# Minibinder variants against an EFTu/EF1A C-terminal domain

An arginine, set between a tyrosine and a proline in a long loop, marks the site studied here. The target was a bacterial translation elongation factor EFTu/EF1A C-terminal domain-containing protein, and the binder was a helical, 94-residue minibinder.

Target sequence: MITIRAKLNLYQDVRQTPFISGYRPTFDLGKGLTSGRILLLNNKKSFLPGEEDEVEINFLSKEFLGTKFKVGEKVMFTEGLTPVGEIEILKILSID

Starting binder: MMSRKEIVKFADELADHVEKQGFENAGDSGASKAYFYLSSIFNGYVGGATPAQTVKGLEELLNNKEMKEAFETKLSKEDREQVKKAMKELKAYV

This is the structural model for those sequences.
Amino acid sequence: MITIRAKLNLYQDVRQTPFISGYRPTFDLGKGLTSGRILLLNNKKSFLPGEEDEVEINFLSKEFLGTKFKVGEKVMFTEGLTPVGEIEILKILSID
Amino acid sequence: MMSRKEIVKFADELADHVEKQGFENAGDSGASKAYFYLSSIFNGYVGGATPAQTVKGLEELLNNKEMKEAFETKLSKEDREQVKKAMKELKAYV
């Protein structure tokens, strides 16, 4: 399991409702699709459409992430085929 | 017809599937992609997406040629039936 700190931007006019900790959209970091579990910080209860803020993200296996798994990369995430936001990787916190 | 409780259970099962899958394979085959996309849609709904947004996501997925083929030929019959039932139920609220 991999943990990062990221700046997340949720697009305003795509997902009509906020999300909470445990949200699991789809990412492609260059090697194929994976799931990323998003955890809100500082007792934030929900993440609103149009908002930009720092989050923690857990990814599954480093082996299947890819070339975009590096600090400074911007990565779009989706619900199904629909882009709903993007992240910028700020820091890699742990790699197990 | 599926209740919200049953849709939540299915979303949890999809999340468990893709967690195991993500430690075994890259998400680069039709079947693995379909499960990642389906999990993100259904867990998005459980996490607060509207029925309308969820149905739109499912329709976009099933209108994609690669994903329609994966849905029809690579998903288990049980999972395919659950997606169809959930979609029919959610359409009633759109």

All structures and binding outcomes were computed, and none was tested experimentally. Each variant introduced binder mutations into the baseline, the best design up to that point.

## E19W+E24F+S40T

Binder E19 and E24 grazed target L60 and F64, respectively, while binder S40 packed against target P25 and hydrogen-bonded to T26 and the G80 backbone. Modelling suggested much poorer binding. No reliable pose emerged, though threonine's extra methyl may have crowded the serine site.

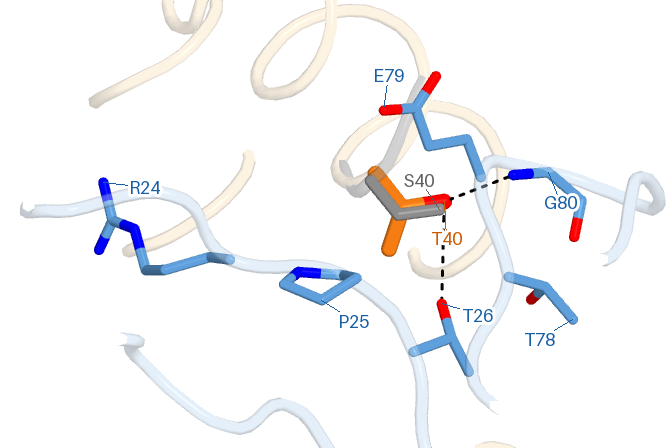
S40T near target P25, T26 and G80, with the old side chain gray, the new one orange and target residues blue. Only one of the repeated predictions is pictured each time, with dashes for its possible hydrogen bonds; the text goes by what most predictions agree on, which may be fewer bonds.

## N25W+G47W+G48L

Binder N25 brushed target F64, binder G47 skimmed target R15, P18 and F19, and the binder's G48 backbone hydrogen-bonded to target T17. Predicted binding fell far below the baseline. The tryptophan at 47 covered target I20 through Y23, but packing on target S35 and S61 disappeared, suggesting that added bulk shifted the binder.

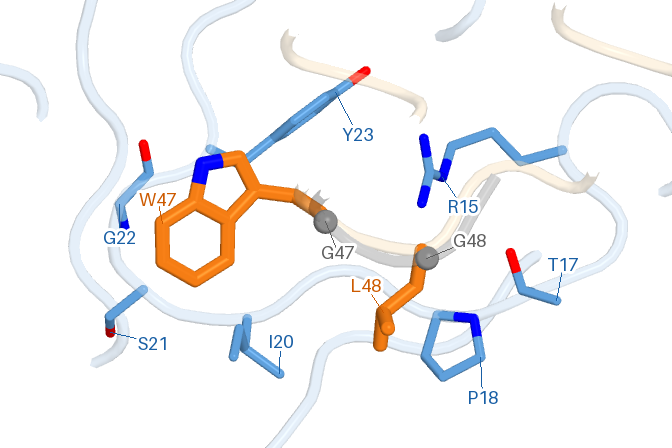
G47W+G48L beside target R15, T17 and I20 through Y23.

## A15E+F23M+F36H

Binder A15 grazed target R24, binder F23 rested on target L60 and S61, and binder F36 covered target L33 through S35. Predicted affinity was severely compromised. Methionine made only glancing contact and histidine lost target S35, so reduced hydrophobic packing was a plausible cause.

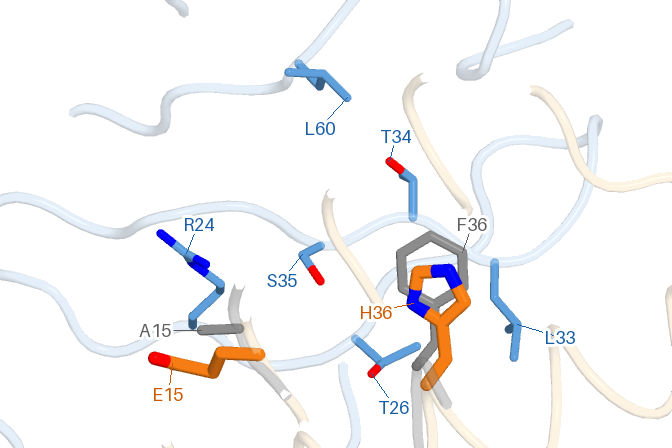
F36H+A15E with target R24, T26 and L33 through S35.

## F23Y+A26K+Y37L

Binder F23 contacted target L60 and S61, binder A26 met target K31 and F64, and binder Y37 lay against target T26, L33, G80 and L81. All told, this variant was predicted to bind far more weakly. Tyrosine kept only target L60, lysine found no stable partner, and leucine kept target L33 and G80. These losses probably added up.

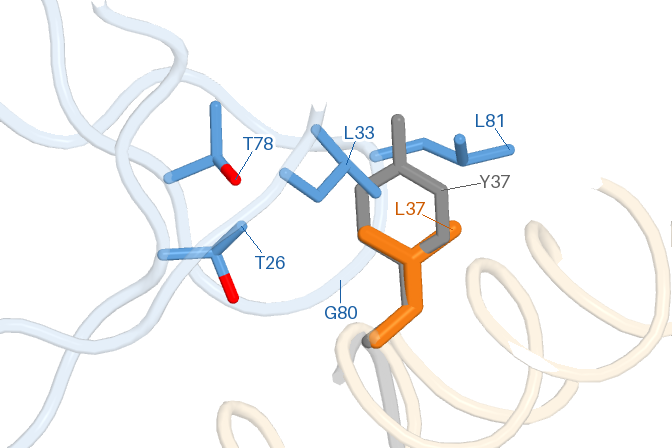
Y37L among target T26, L33, G80 and L81.

## A26L

A26, in a binder loop, sat against target K31 and F64. The calculation pointed to poorer binding with leucine. It retained target F64, but the backbone hydrogen bond between binder G27 and target L33 broke, as though the larger side chain had displaced the loop.

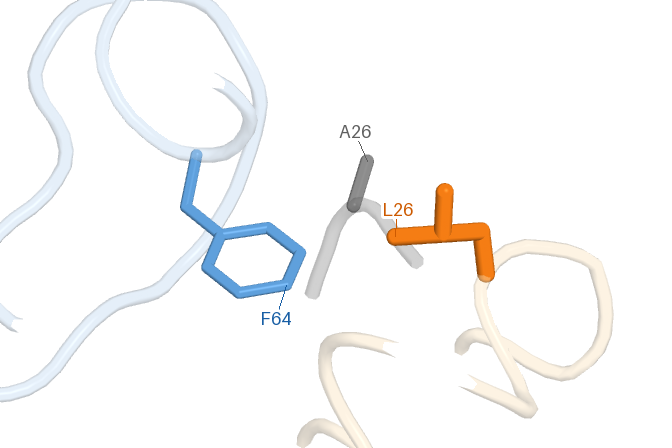
A26L beside target F64, with the old binder laid onto the new pose.

## F23M+N25Q+G44L

Binder F23 and N25 faced the target patch of L60, S61 and F64, while the binder's G44 backbone hydrogen-bonded to target R15. Computed binding was sharply down against the baseline. Without a dependable pose, contacts could not explain the drop.

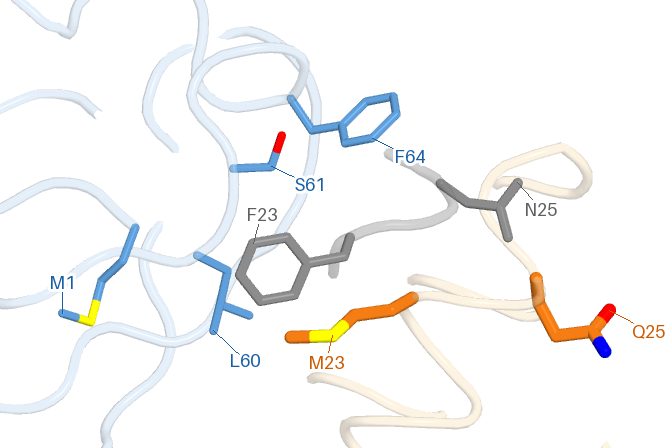
F23M+N25Q near target L60, S61 and F64, with the variant laid onto the earlier design's pose.

## G22S+F23I+E24K

In binder helix 1, G22 and E24 made only marginal contacts, flanking F23 where it met target L60 and S61. Expected affinity was compromised. Isoleucine scarcely reached target L60, and its neighbors had no lasting contact. New salt bridges from binder D16 and E19 to target R24 apparently did not compensate.

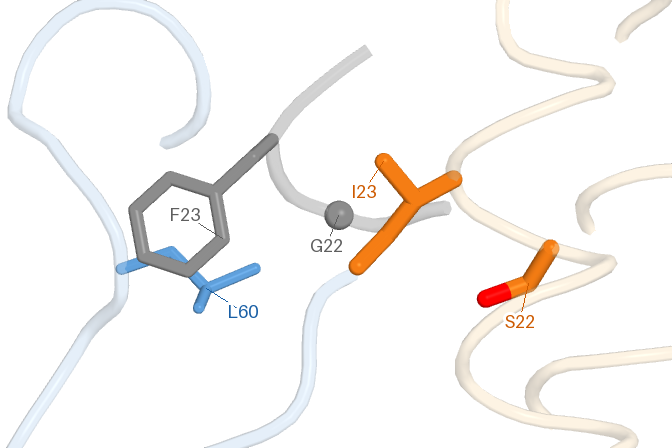
F23I+G22S near target L60, with the old binder laid onto the new pose.

## Q53F

Q53, in binder helix 3, leaned on target R15 and hydrogen-bonded to the target's Q16 backbone. Overall, the variant was predicted to bind more strongly, and it became the baseline. Phenylalanine spread across target V14, R15, E79, T82 and V84, where broader nonpolar packing likely outweighed the lost hydrogen bond.

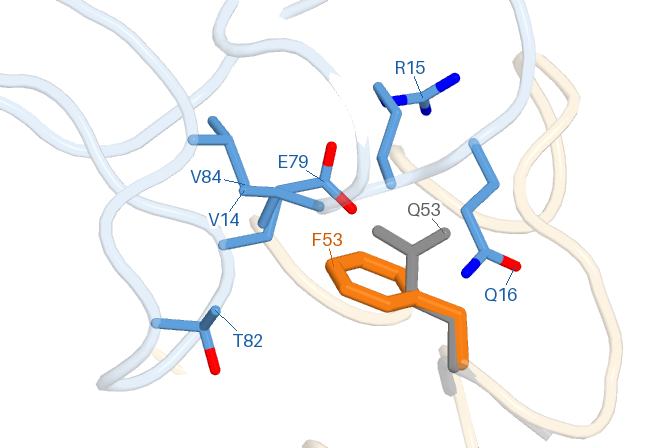
Q53F among target V14, R15, Q16, E79, T82 and V84.

## A15L+G27A+F53L

Binder A15 contacted target R24, binder G27 skimmed target G32 and L33, and binder F53 occupied its new patch. Modelling indicated much poorer binding. The leucine at 15 kept target R24 and alanine grazed target K31, but the leucine at 53 held only target R15, suggesting it could not replace the ring's broad face.

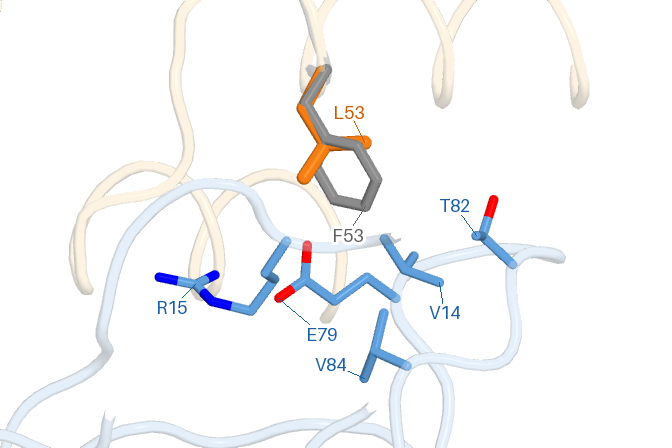
F53L with target V14, R15, E79, T82 and V84.

## G47K+A49L+G57N

Binder G47, in helix 2, and nearby A49 lightly touched the target loop around R15; binder G57, in helix 3, had no stable partner. Predicted binding rose above the baseline, and all three mutations were kept.

Lysine lay along target I20, G22 and Y23, with hydrogen bonds to the I20 and S21 backbones. Leucine met target R15 and E79, asparagine hydrogen-bonded to target T82, and binder D16 and E19 formed salt bridges with target R24. The wider interface probably helped, though no mutation was isolated.

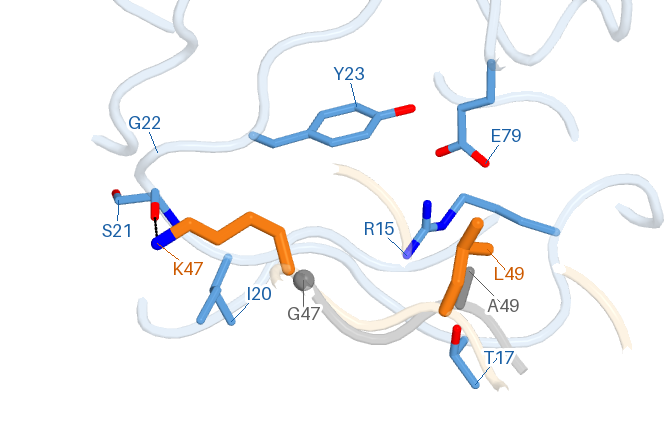
G47K+A49L beside target R15, I20 through Y23 and E79.

## D16E+N43W+G48D

Binder D16 paired with target R24, binder N43 hydrogen-bonded to the target's G22 and R24 backbones, and binder G48 bonded to target T17. Modelled affinity was reduced. Glutamate preserved the salt bridge, but tryptophan offered only packing and aspartate lost contact, making the missing hydrogen bonds a likely cause.

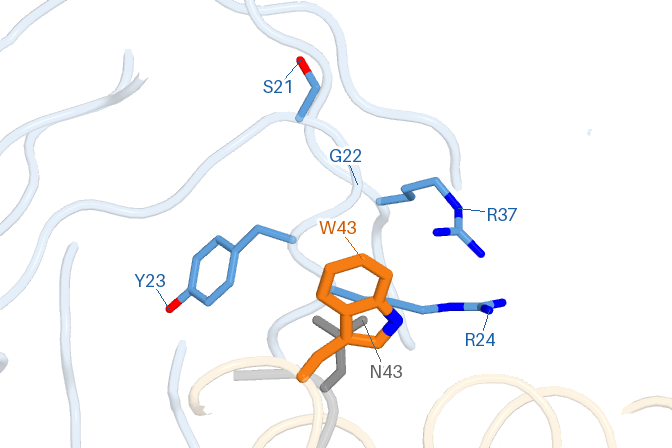
N43W against target G22, Y23 and R24.

## D16R

D16, in binder helix 1, formed a salt bridge with target R24. On balance, the variant was predicted to bind about as well as the baseline, which stayed in place. Arginine hardly touched target R24, but binder E19 still paired with it, perhaps cushioning the charge reversal.

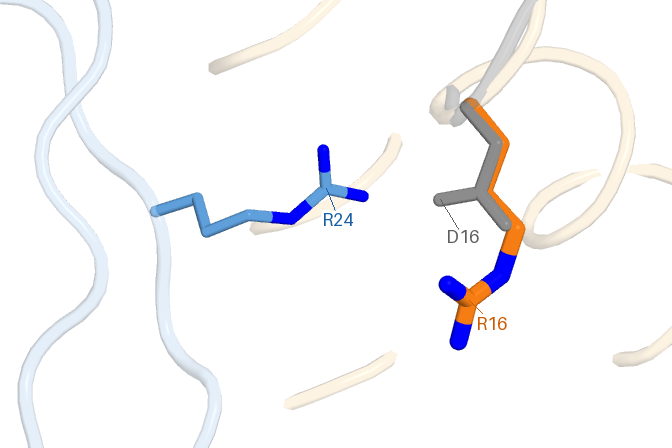
D16R beside target R24.

## E19D+N43T+N57K

Binder E19 engaged target R24 and S35, binder N43 held target G22 through R24, and binder N57 hydrogen-bonded to target T82. The calculation suggested far poorer binding. Aspartate and threonine each kept only a link to target R24, while lysine switched to a salt bridge with target E79. The shorter side chains may have lacked the necessary reach.

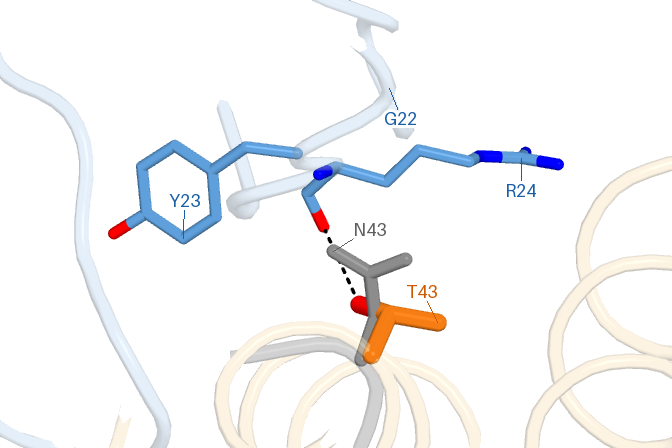
N43T with target G22, Y23 and R24.

## F36W+S40N+I41T

In binder helix 2, F36 covered target L33 and T34, serine 40 bridged target T26 and G80, and isoleucine 41 rested on target G80. Computed binding dropped far below the baseline. Tryptophan lost target T34, asparagine kept the bridge and added target E79, and threonine traded packing for a hydrogen bond. Poorer steric fit may have outweighed these polar contacts.

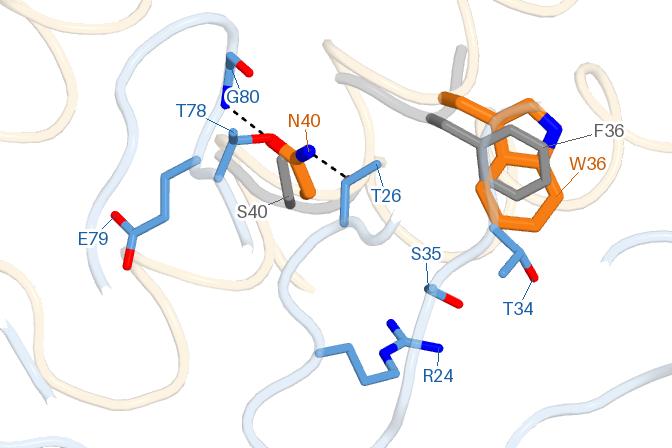
S40N+F36W near target T26, T34, E79 and G80.

## K47A+F53R+E60K

Binder K47 lined target I20 through Y23, binder F53 covered target V14 and R15, and binder E60 hydrogen-bonded to target T82. Predicted affinity was heavily compromised. Alanine retained only target Y23, arginine bonded to the target's V14 backbone, and the new lysine moved to target L81. Reduced packing and the loss of the salt bridges to target R24 probably both contributed.

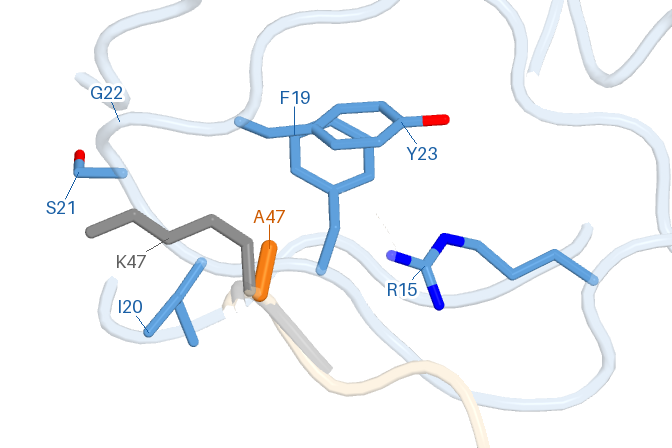
K47A beside target I20, S21, G22 and Y23.

## Y37L+L49A+K91E

Binder Y37 contacted target T26, L33, G80 and L81, binder L49 met target R15 and E79, and binder K91 had no regular target partner. Taken together, the mutations were predicted to strengthen binding, and all were kept.

Leucine retained all but target L81, alanine made only faint contacts, and glutamate stayed off the interface. Binder F23, G44 and F53 regained contacts with target S61, R15 and E79, respectively. Smaller side chains may have let the binder settle, but Y37L had also appeared in a much poorer variant and could not be credited alone.

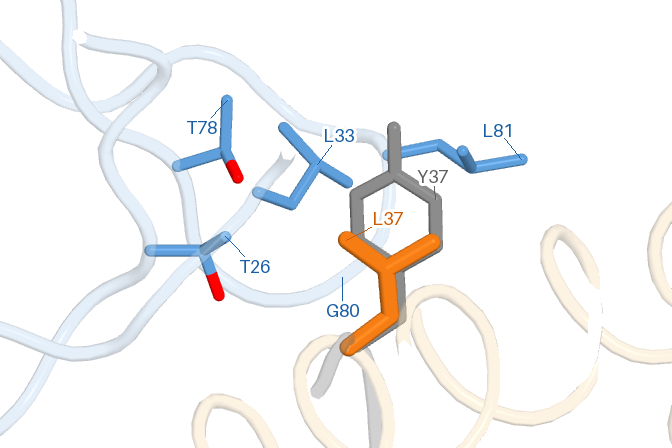
Y37L with target T26, L33, G80 and L81.

## The final design

The best design carried Y37L+G47K+Q53F+G57N+K91E, with position 49 back at alanine. Its predicted binding was far better than the start's, and its interface was modelled with confidence.

Final binder: MMSRKEIVKFADELADHVEKQGFENAGDSGASKAYFLLSSIFNGYVKGATPAFTVKNLEELLNNKEMKEAFETKLSKEDREQVKKAMKELEAYV

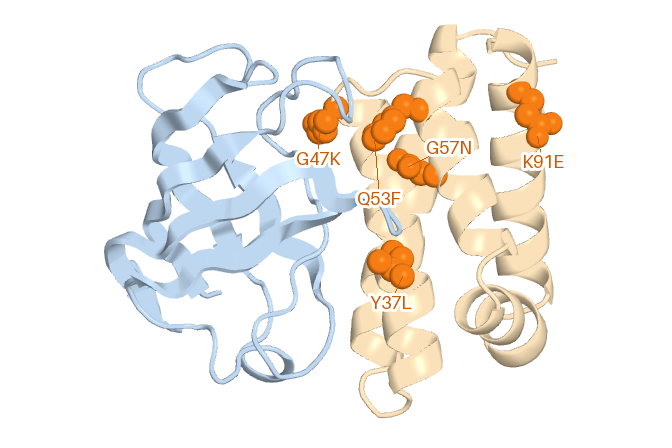
The final complex, with the target pale blue, the binder pale orange and side chains that differ from the start as orange spheres.

## What the predictions favored

Binder helix 2 carried the center of the interface. The predictions favored hydrophobic F36 and L37 against target L33, a small hydroxyl side chain at binder 40 between target T26 and G80, and binder N43 and K47 along the target loop from I20 to R24. Binder G44 and G48 supplied backbone hydrogen bonds to target R15 and T17.

On the flanks, the best-supported choice was phenylalanine at binder 53, beside target V14 and R15. The favored design also placed binder F23 on target L60, acidic binder E19 at target R24 and S35, and polar binder N57 and E60 at target T82. Binder position 16 tolerated charge reversal.

The predictions argued against enlarging binder A26. Less directly, because the mutations came in groups, they also disfavored replacing binder F23, F36 or F53, enlarging S40, G44 or G48, and giving up the hydrogen bonds of N43 and K47 to the target backbone.